# Mutating a nanobody against a CCHC-type domain-containing protein

The target is a CCHC-type domain-containing protein from an unclassified Pamexvirus, possibly a single domain of the full protein. The site is a mixed surface of strands, loops and part of a helix.

Target sequence: MGDKKCTACGGSGHTAASCPWFKDYALTDGFKLAVQRIARTGCWHWRGGRDVKTGEPRCHRKGKRVRAALVAWEAVHGALPVGQRLVRACGDSTCVNPAHHFHEAAA

Starting binder, a nanobody of 122 residues: QVQLVESGGGLVQAGGSLRLSCAASGRDFDDAAVGWFRQAPGKERDIVAAIIWSNGNPYYADSVKGRFTISRDNAKNTVYLQMNSLKPEDTAVYYCNARSVDYSLGRLAMSWGQGTQVTVSS

Predicted structure:
Amino acid sequence: MGDKKCTACGGSGHTAASCPWFKDYALTDGFKLAVQRIARTGCWHWRGGRDVKTGEPRCHRKGKRVRAALVAWEAVHGALPVGQRLVRACGDSTCVNPAHHFHEAAA
Amino acid sequence: QVQLVESGGGLVQAGGSLRLSCAASGRDFDDAAVGWFRQAPGKERDIVAAIIWSNGNPYYADSVKGRFTISRDNAKNTVYLQMNSLKPEDTAVYYCNARSVDYSLGRLAMSWGQGTQVTVSS
């Protein structure tokens, strides 16, 4: 019996925690529940906490507040190398989709 | 799986122009973004420009703004980098990178091209 709609994809029969869109991602259930994909753009809209000064999506990882986009990016690319920063290419300040983020040397 | 082939590199005098192409073959991309990176000797590979496939929105690194233009041709599944007002500092191997979420498989798909050399002489 299908339950409620998935908060990430809108589909029935699963929650965001078990959503097939995230099966190969090393992400917590809480992270997955905070994501909503925007079909028009492919952006992953973040519904969780945001930095009060910059508006940047933030979450907790091992008790420390970190950029949510970095958590998603590192879940699929491995650790961001020292001296690199993560830039968002899509222009949507709520987006945490790792496909929409690129690394670059920090100035 | 996506294969990427870069072309259009070469030797050019400072102030000149080059147009790089990145032709993609294989499957289409959901949520795809295509980026051009460059790597000069002894340096790390850095983003130069990127384009979001769904809407064509471009991103440019500060060092190339106003000089480089990224664009796409959906019919040819190809991304272009028009490089104008080239400087010796632009000398590098330029790499195309494509990434997308494959929602049917639940994973991020990522590919790099082989690289194309751009050399800007003074």

All structures and outcomes here are computed predictions, with no experimental check. Residues are numbered sequentially along each chain, rather than by an antibody convention.

In the starting model, the binder's CDR1, CDR2 and neighboring framework gather around target Phe102, while CDR3 reaches across target Trp21, Trp44 and His77. Each variant is made from the best design so far, the baseline, and compared with it.

## 1. Glycine 35 to glutamate

If you mutate glycine 35 to glutamate, predicted binding falls sharply. This CDR1 glycine only grazes target Phe102, and with glutamate the binder cannot be placed reliably. There are no trustworthy new contacts to inspect, but burying a charge beside that ring is probably costly.

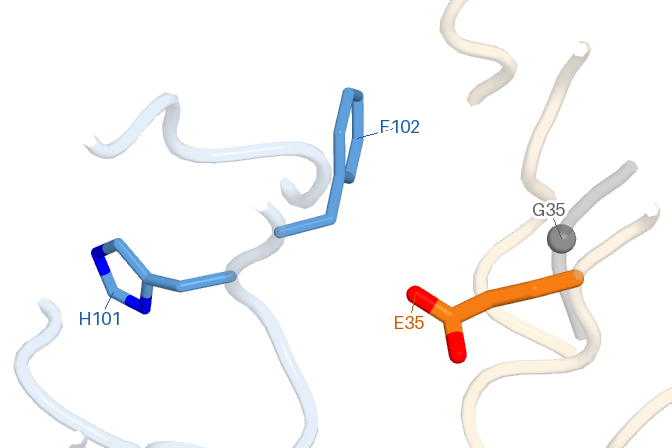
Glycine 35 to glutamate with target His101 and Phe102, showing the old residue in gray, the new one in orange and the target's residues in blue. Throughout, dashed lines are the polar contacts of just the one model drawn; a bond that most other predictions lack is treated as absent in the text.

## 2. Glycine 35 to alanine

Changing glycine 35 to alanine is predicted to leave the binder about as potent as the baseline. The methyl group rests against target Phe102, but binder Asp31 loses its hydrogen bond to target Asn97. There seems to be room for a small nonpolar group, without much reward, and glycine stays.

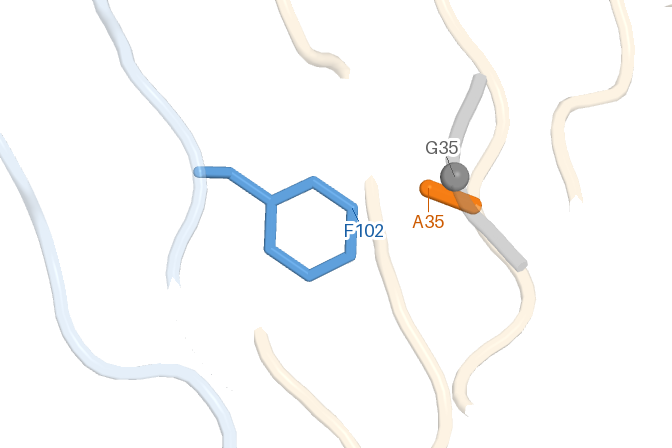
Glycine 35 to alanine, with target Phe102.

## 3. Glycine 35 to lysine

Once glycine 35 becomes lysine, the binder is expected to grip far more loosely. The light touch on target Phe102 gives way to a complex with no dependable arrangement. Since either charge fares badly and alanine is tolerated, the position probably cannot accommodate a long, charged side chain.

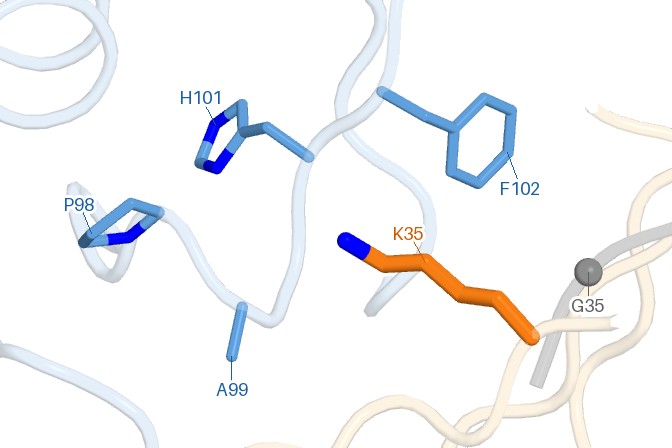
Glycine 35 to lysine, with target Pro98, Ala99, His101 and Phe102.

## 4. Arginine 107 to aspartate

The prediction for arginine 107 to aspartate is a large loss of binding. In CDR3, the arginine lies against target Asp24, whereas the variant finds no convincing binding mode. Repulsion between the carboxylates is a plausible cause, although the original contact is not modelled as a salt bridge.

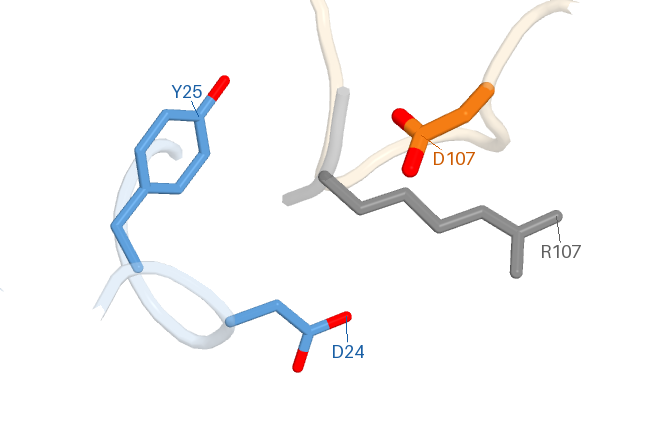
Arginine 107 to aspartate, with the variant laid onto the baseline's pose and target Asp24 and Tyr25 drawn.

## 5. Tyrosine 103 to glutamate

Judged against the baseline, tyrosine 103 to glutamate weakens predicted binding. This CDR3 tyrosine sits against target Trp21 and Arg37 and hydrogen bonds to Arg37 and Trp44. Glutamate stays against Trp21 and hydrogen bonds to it, but lets go of the others. The ring apparently spans this patch in a way the carboxylate cannot, even with an arginine nearby.

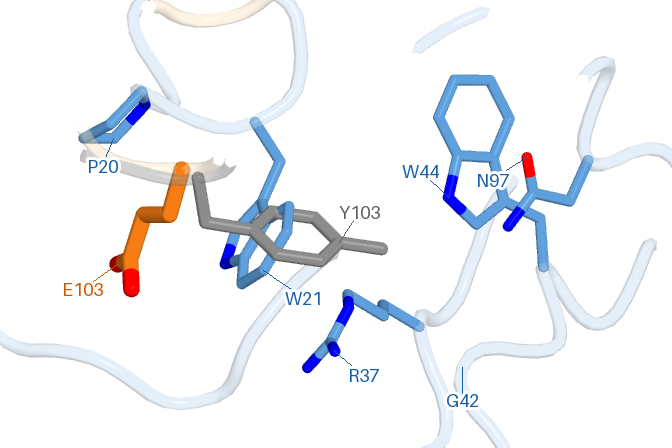
Tyrosine 103 to glutamate, with target residues including Trp21, Arg37 and Trp44.

## 6. Alanine 33 to leucine

The alanine 33 to leucine mutant looks like a step backward in predicted binding. Alanine, in CDR1, meets target Phe102, while leucine reaches target Ala89 and His100 instead. Nearby, binder Asp31 loses its hydrogen bonds to target Asn97 and His100, suggesting that the bulk unsettles the loop. The starting design remains the baseline.

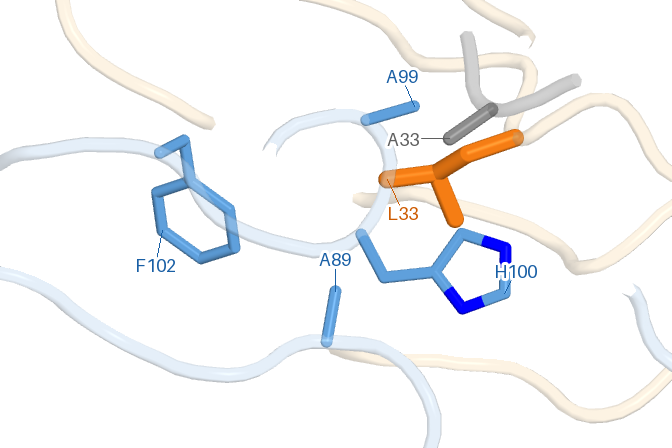
Alanine 33 to leucine, with target Ala89, Ala99, His100 and Phe102.

## 7. Asparagine 57 to phenylalanine

If you mutate asparagine 57 to phenylalanine, predicted binding goes up. The CDR2 asparagine scarcely reaches target Cys90, but the ring lies against both Cys90 and Gly91. Glycine leaves the backbone accessible, so this loop may suit a flat aromatic face. The mutation enters the baseline.

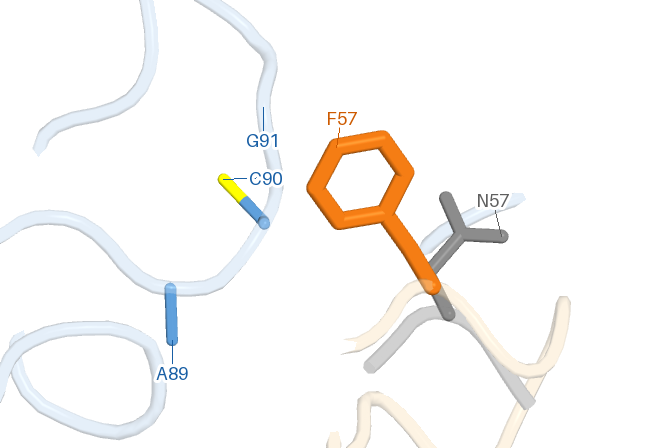
Asparagine 57 to phenylalanine, with target Ala89, Cys90 and Gly91.

## 8. Valine 101 to isoleucine

Changing valine 101 to isoleucine is predicted to make the binder more potent. This CDR3 residue keeps its contact with target Trp44 and extends to Pro98 and Ala99, probably filling a nonpolar space more completely.

Further along the loop, binder Leu108 and Met110 meet target Trp73, and Leu108 forms a main-chain hydrogen bond with target Val76, while binder Gly106 loses its own with target Asp24. Ile101 is carried forward with Phe57.

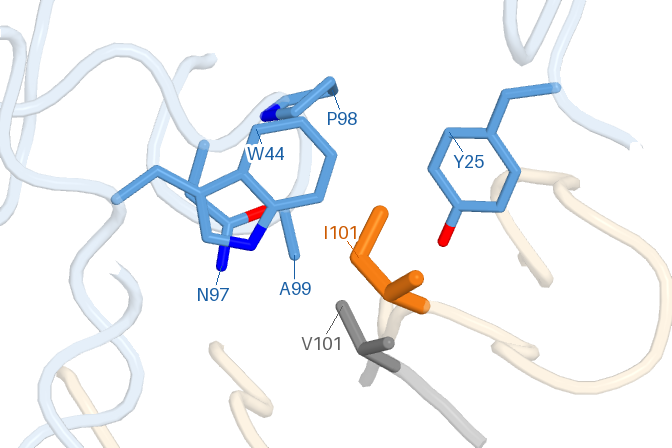
Valine 101 to isoleucine, with target residues including Trp44, Pro98 and Ala99.

## 9. Alanine 50 to leucine

Once alanine 50 becomes leucine, the binder is expected to grip more tightly. The CDR2 alanine contacts target Phe102, and leucine spans both Phe102 and Ala89. Its neighbors adjust: binder Tyr59 gains contact with Phe102 as binder Ala33 loses it, and binder Ile52 leaves Ala89. Leucine seems to fill this hydrophobic region better, and it joins the baseline.

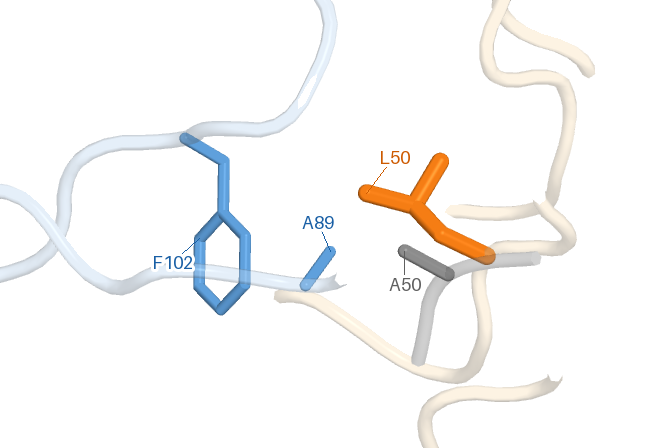
Alanine 50 to leucine, with target Ala89 and Phe102.

## 10. Alanine 33 to serine

The prediction for alanine 33 to serine is essentially no change in binding. In the current baseline, alanine just brushes target Ala99, and serine adds a hydrogen bond to that residue's backbone. The bond may only repay the cost of taking the hydroxyl out of water. Alanine is retained.

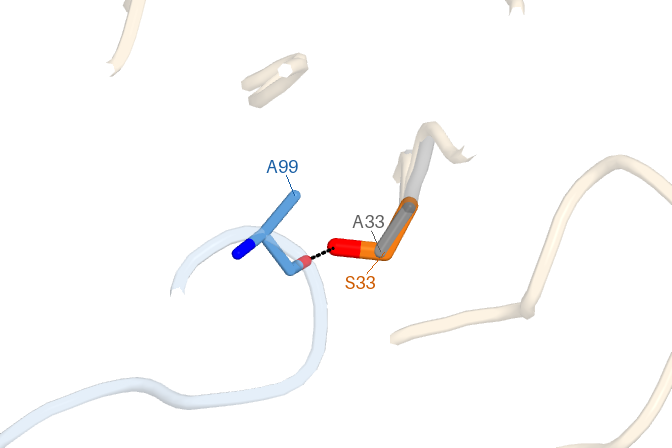
Alanine 33 to serine, with target Ala99.

## 11. Proline 58 to phenylalanine

Judged against the baseline, proline 58 to phenylalanine greatly weakens predicted binding. The CDR2 proline makes marginal contact with target Ala89, and phenylalanine finds no consistent partner. Local contacts do little to explain so large a loss.

Proline may instead support the shape of CDR2 and the seating of the binder. Consistent with that, CDR3 is affected: binder Ile101, Tyr103 and Leu108 lose packing against target Pro98, Trp44 and Trp73, respectively.

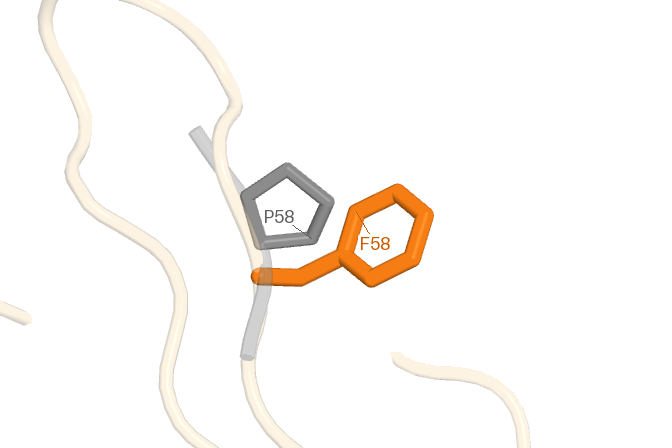
Proline 58 to phenylalanine, with no target residue close enough to draw.

## 12. Tyrosine 103 to isoleucine

The tyrosine 103 to isoleucine mutant looks like a large setback for predicted binding. In this baseline, tyrosine lies against target Trp21 and Trp44 and hydrogen bonds to Trp44. Isoleucine touches target Pro20 and Trp21 but abandons Trp44, and binder Leu108 loses part of its hold on the helix. Together with the glutamate variant, this suggests that neither polarity nor hydrophobicity alone replaces tyrosine.

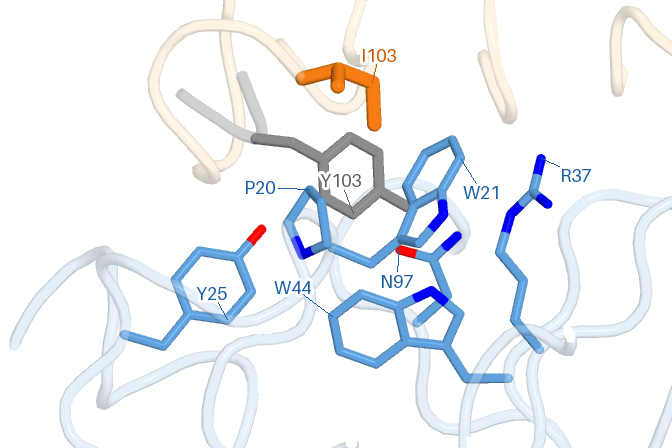
Tyrosine 103 to isoleucine, with target residues including Pro20, Trp21 and Trp44.

## 13. Arginine 99 to glutamine

If you mutate arginine 99 to glutamine, predicted binding goes down. This CDR3 arginine rests on target Ala99 and hydrogen bonds to the backbone of target His101. Glutamine preserves both interactions and adds a bond to the Ala99 backbone. The cost may lie elsewhere, since binder Ile101 loses packing against target Pro98, and binder Tyr103 trades packing against target Trp44 for contact with Arg37.

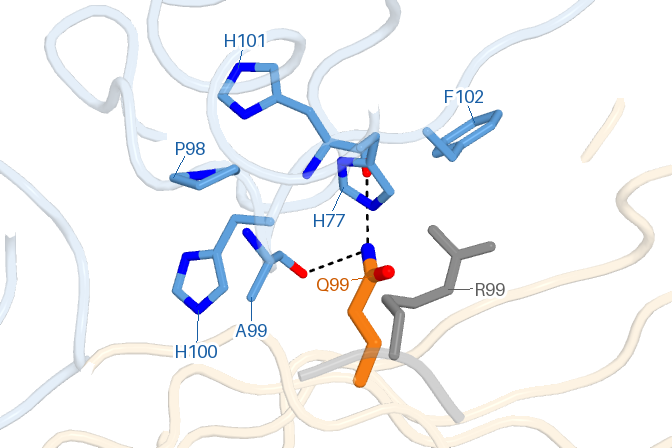
Arginine 99 to glutamine, with target residues including Pro98, Ala99 and His101.

## 14. Serine 104 to histidine

Changing serine 104 to histidine is predicted to leave binding about the same. Either side chain only skims target Asp24, so this CDR3 position probably contributes little to the interface. The baseline keeps serine.

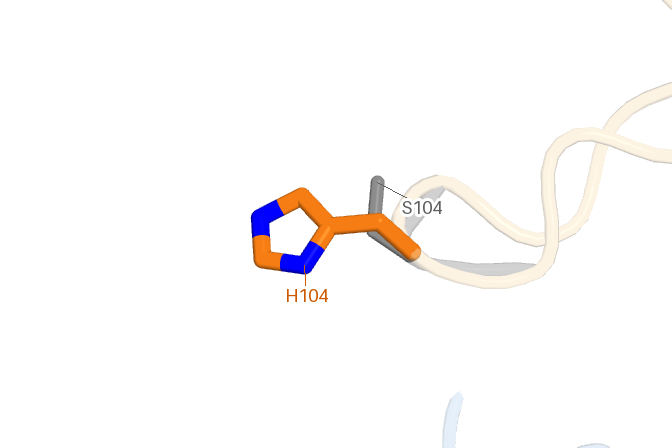
Serine 104 to histidine, with no target residue near enough to draw.

## 15. Serine 54 to arginine

Once serine 54 becomes arginine, the binder is expected to grip about as tightly as before. The CDR2 serine touches target Thr41 and hydrogen bonds to the backbone of Arg40 and Thr41. Arginine lies along both residues and bonds to the backbone of target Ala39, but brings its positive charge near target Arg37. These effects may cancel, and serine stays.

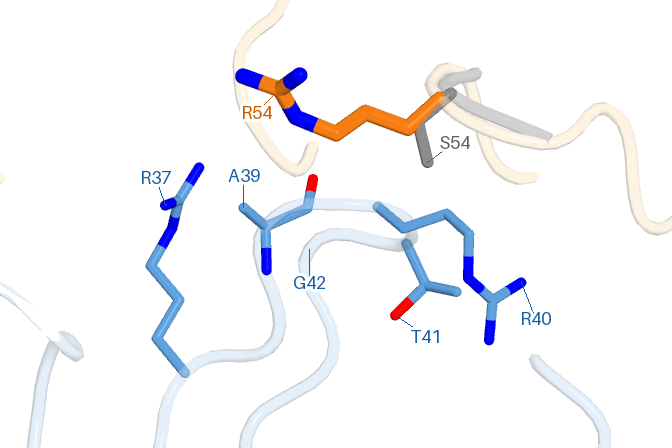
Serine 54 to arginine, with target Arg37, Ala39, Arg40, Thr41 and Gly42.

## 16. Aspartate 31 to phenylalanine

The prediction for aspartate 31 to phenylalanine is little change in binding. The CDR1 aspartate forms a salt bridge with target Arg37, touches Gly42 and hydrogen bonds through its backbone to His100. Phenylalanine makes no lasting contact.

The binder shifts, however: its Leu108 reaches target Trp44 and its Met110 reaches target His77, while its Leu50 and Ile101 lose packing. The new arrangement may compensate, so the tie need not mean that the salt bridge is idle. Aspartate is kept.

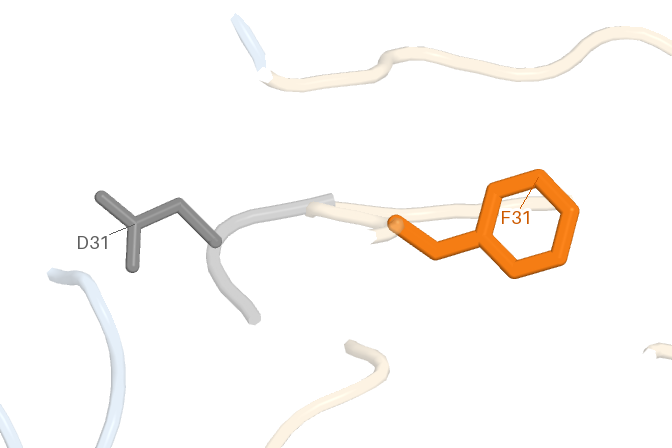
Aspartate 31 to phenylalanine, with the old binder laid onto the new pose and no target residue close enough to draw.

## 17. Isoleucine 52 to histidine

Judged against the baseline, isoleucine 52 to histidine sharply reduces predicted binding. The CDR2 isoleucine sits against target Cys90 and His100. Histidine keeps these contacts and adds hydrogen bonds to His100 and the backbone of target Thr41.

Across the interface, though, binder Leu108 loses contact with target Trp73 and Pro98, along with its main-chain bond to Val76. A polar ring may be costly to bury here, or may seat the binder less favorably.

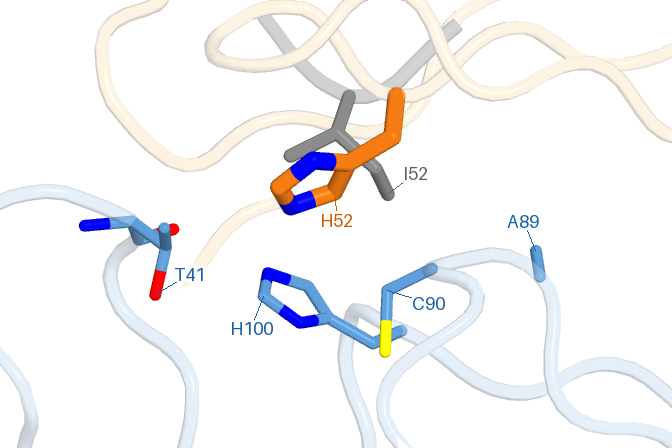
Isoleucine 52 to histidine, with target Thr41, Ala89, Cys90 and His100.

## The final design

The best design is variant 9, which combines asparagine 57 to phenylalanine, valine 101 to isoleucine and alanine 50 to leucine. It is predicted to bind far better than the starting nanobody, and its interface is modelled with confidence.

Final sequence: QVQLVESGGGLVQAGGSLRLSCAASGRDFDDAAVGWFRQAPGKERDIVALIIWSNGFPYYADSVKGRFTISRDNAKNTVYLQMNSLKPEDTAVYYCNARSIDYSLGRLAMSWGQGTQVTVSS

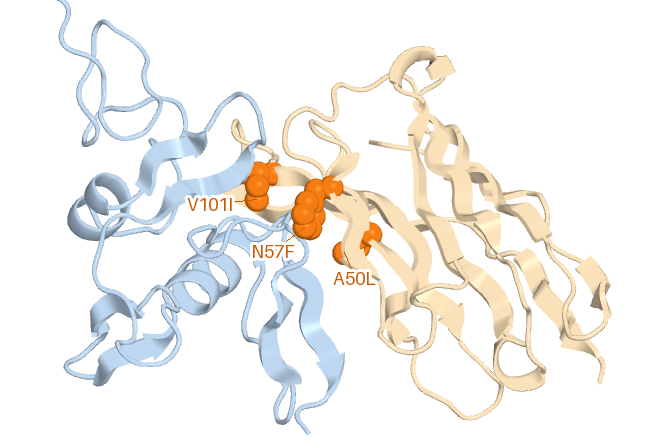
The whole final complex, with the target in pale blue, the binder in pale orange and the side chains that differ from the start as orange spheres.

## What this target wants from a binder

The predictions favor nonpolar side chains that extend existing contacts: leucine at binder position 50 against target Ala89 and Phe102, phenylalanine at 57 over target Cys90 and Gly91, and isoleucine at 101 against target Trp44, Pro98 and Ala99.

They also favor keeping the binder's aromatic Tyr103 against target Trp21 and Trp44, its aliphatic Ile52 against target Cys90 and His100, and its Arg99 within reach of the target His101 backbone. Binder Pro58 is worth preserving, perhaps for loop shape. Binder Leu108 holds the target helix in the model, although no variant tests it directly. The substitutions tried at binder positions 31, 54 and 104 make little difference.

The changes to avoid in the binder are long, charged side chains at 35, bulk at 33 and a negative charge at 107 beside target Asp24. An added hydrogen bond is a poor guide by itself, since the predictions favor fuller hydrophobic packing that keeps CDR3 seated.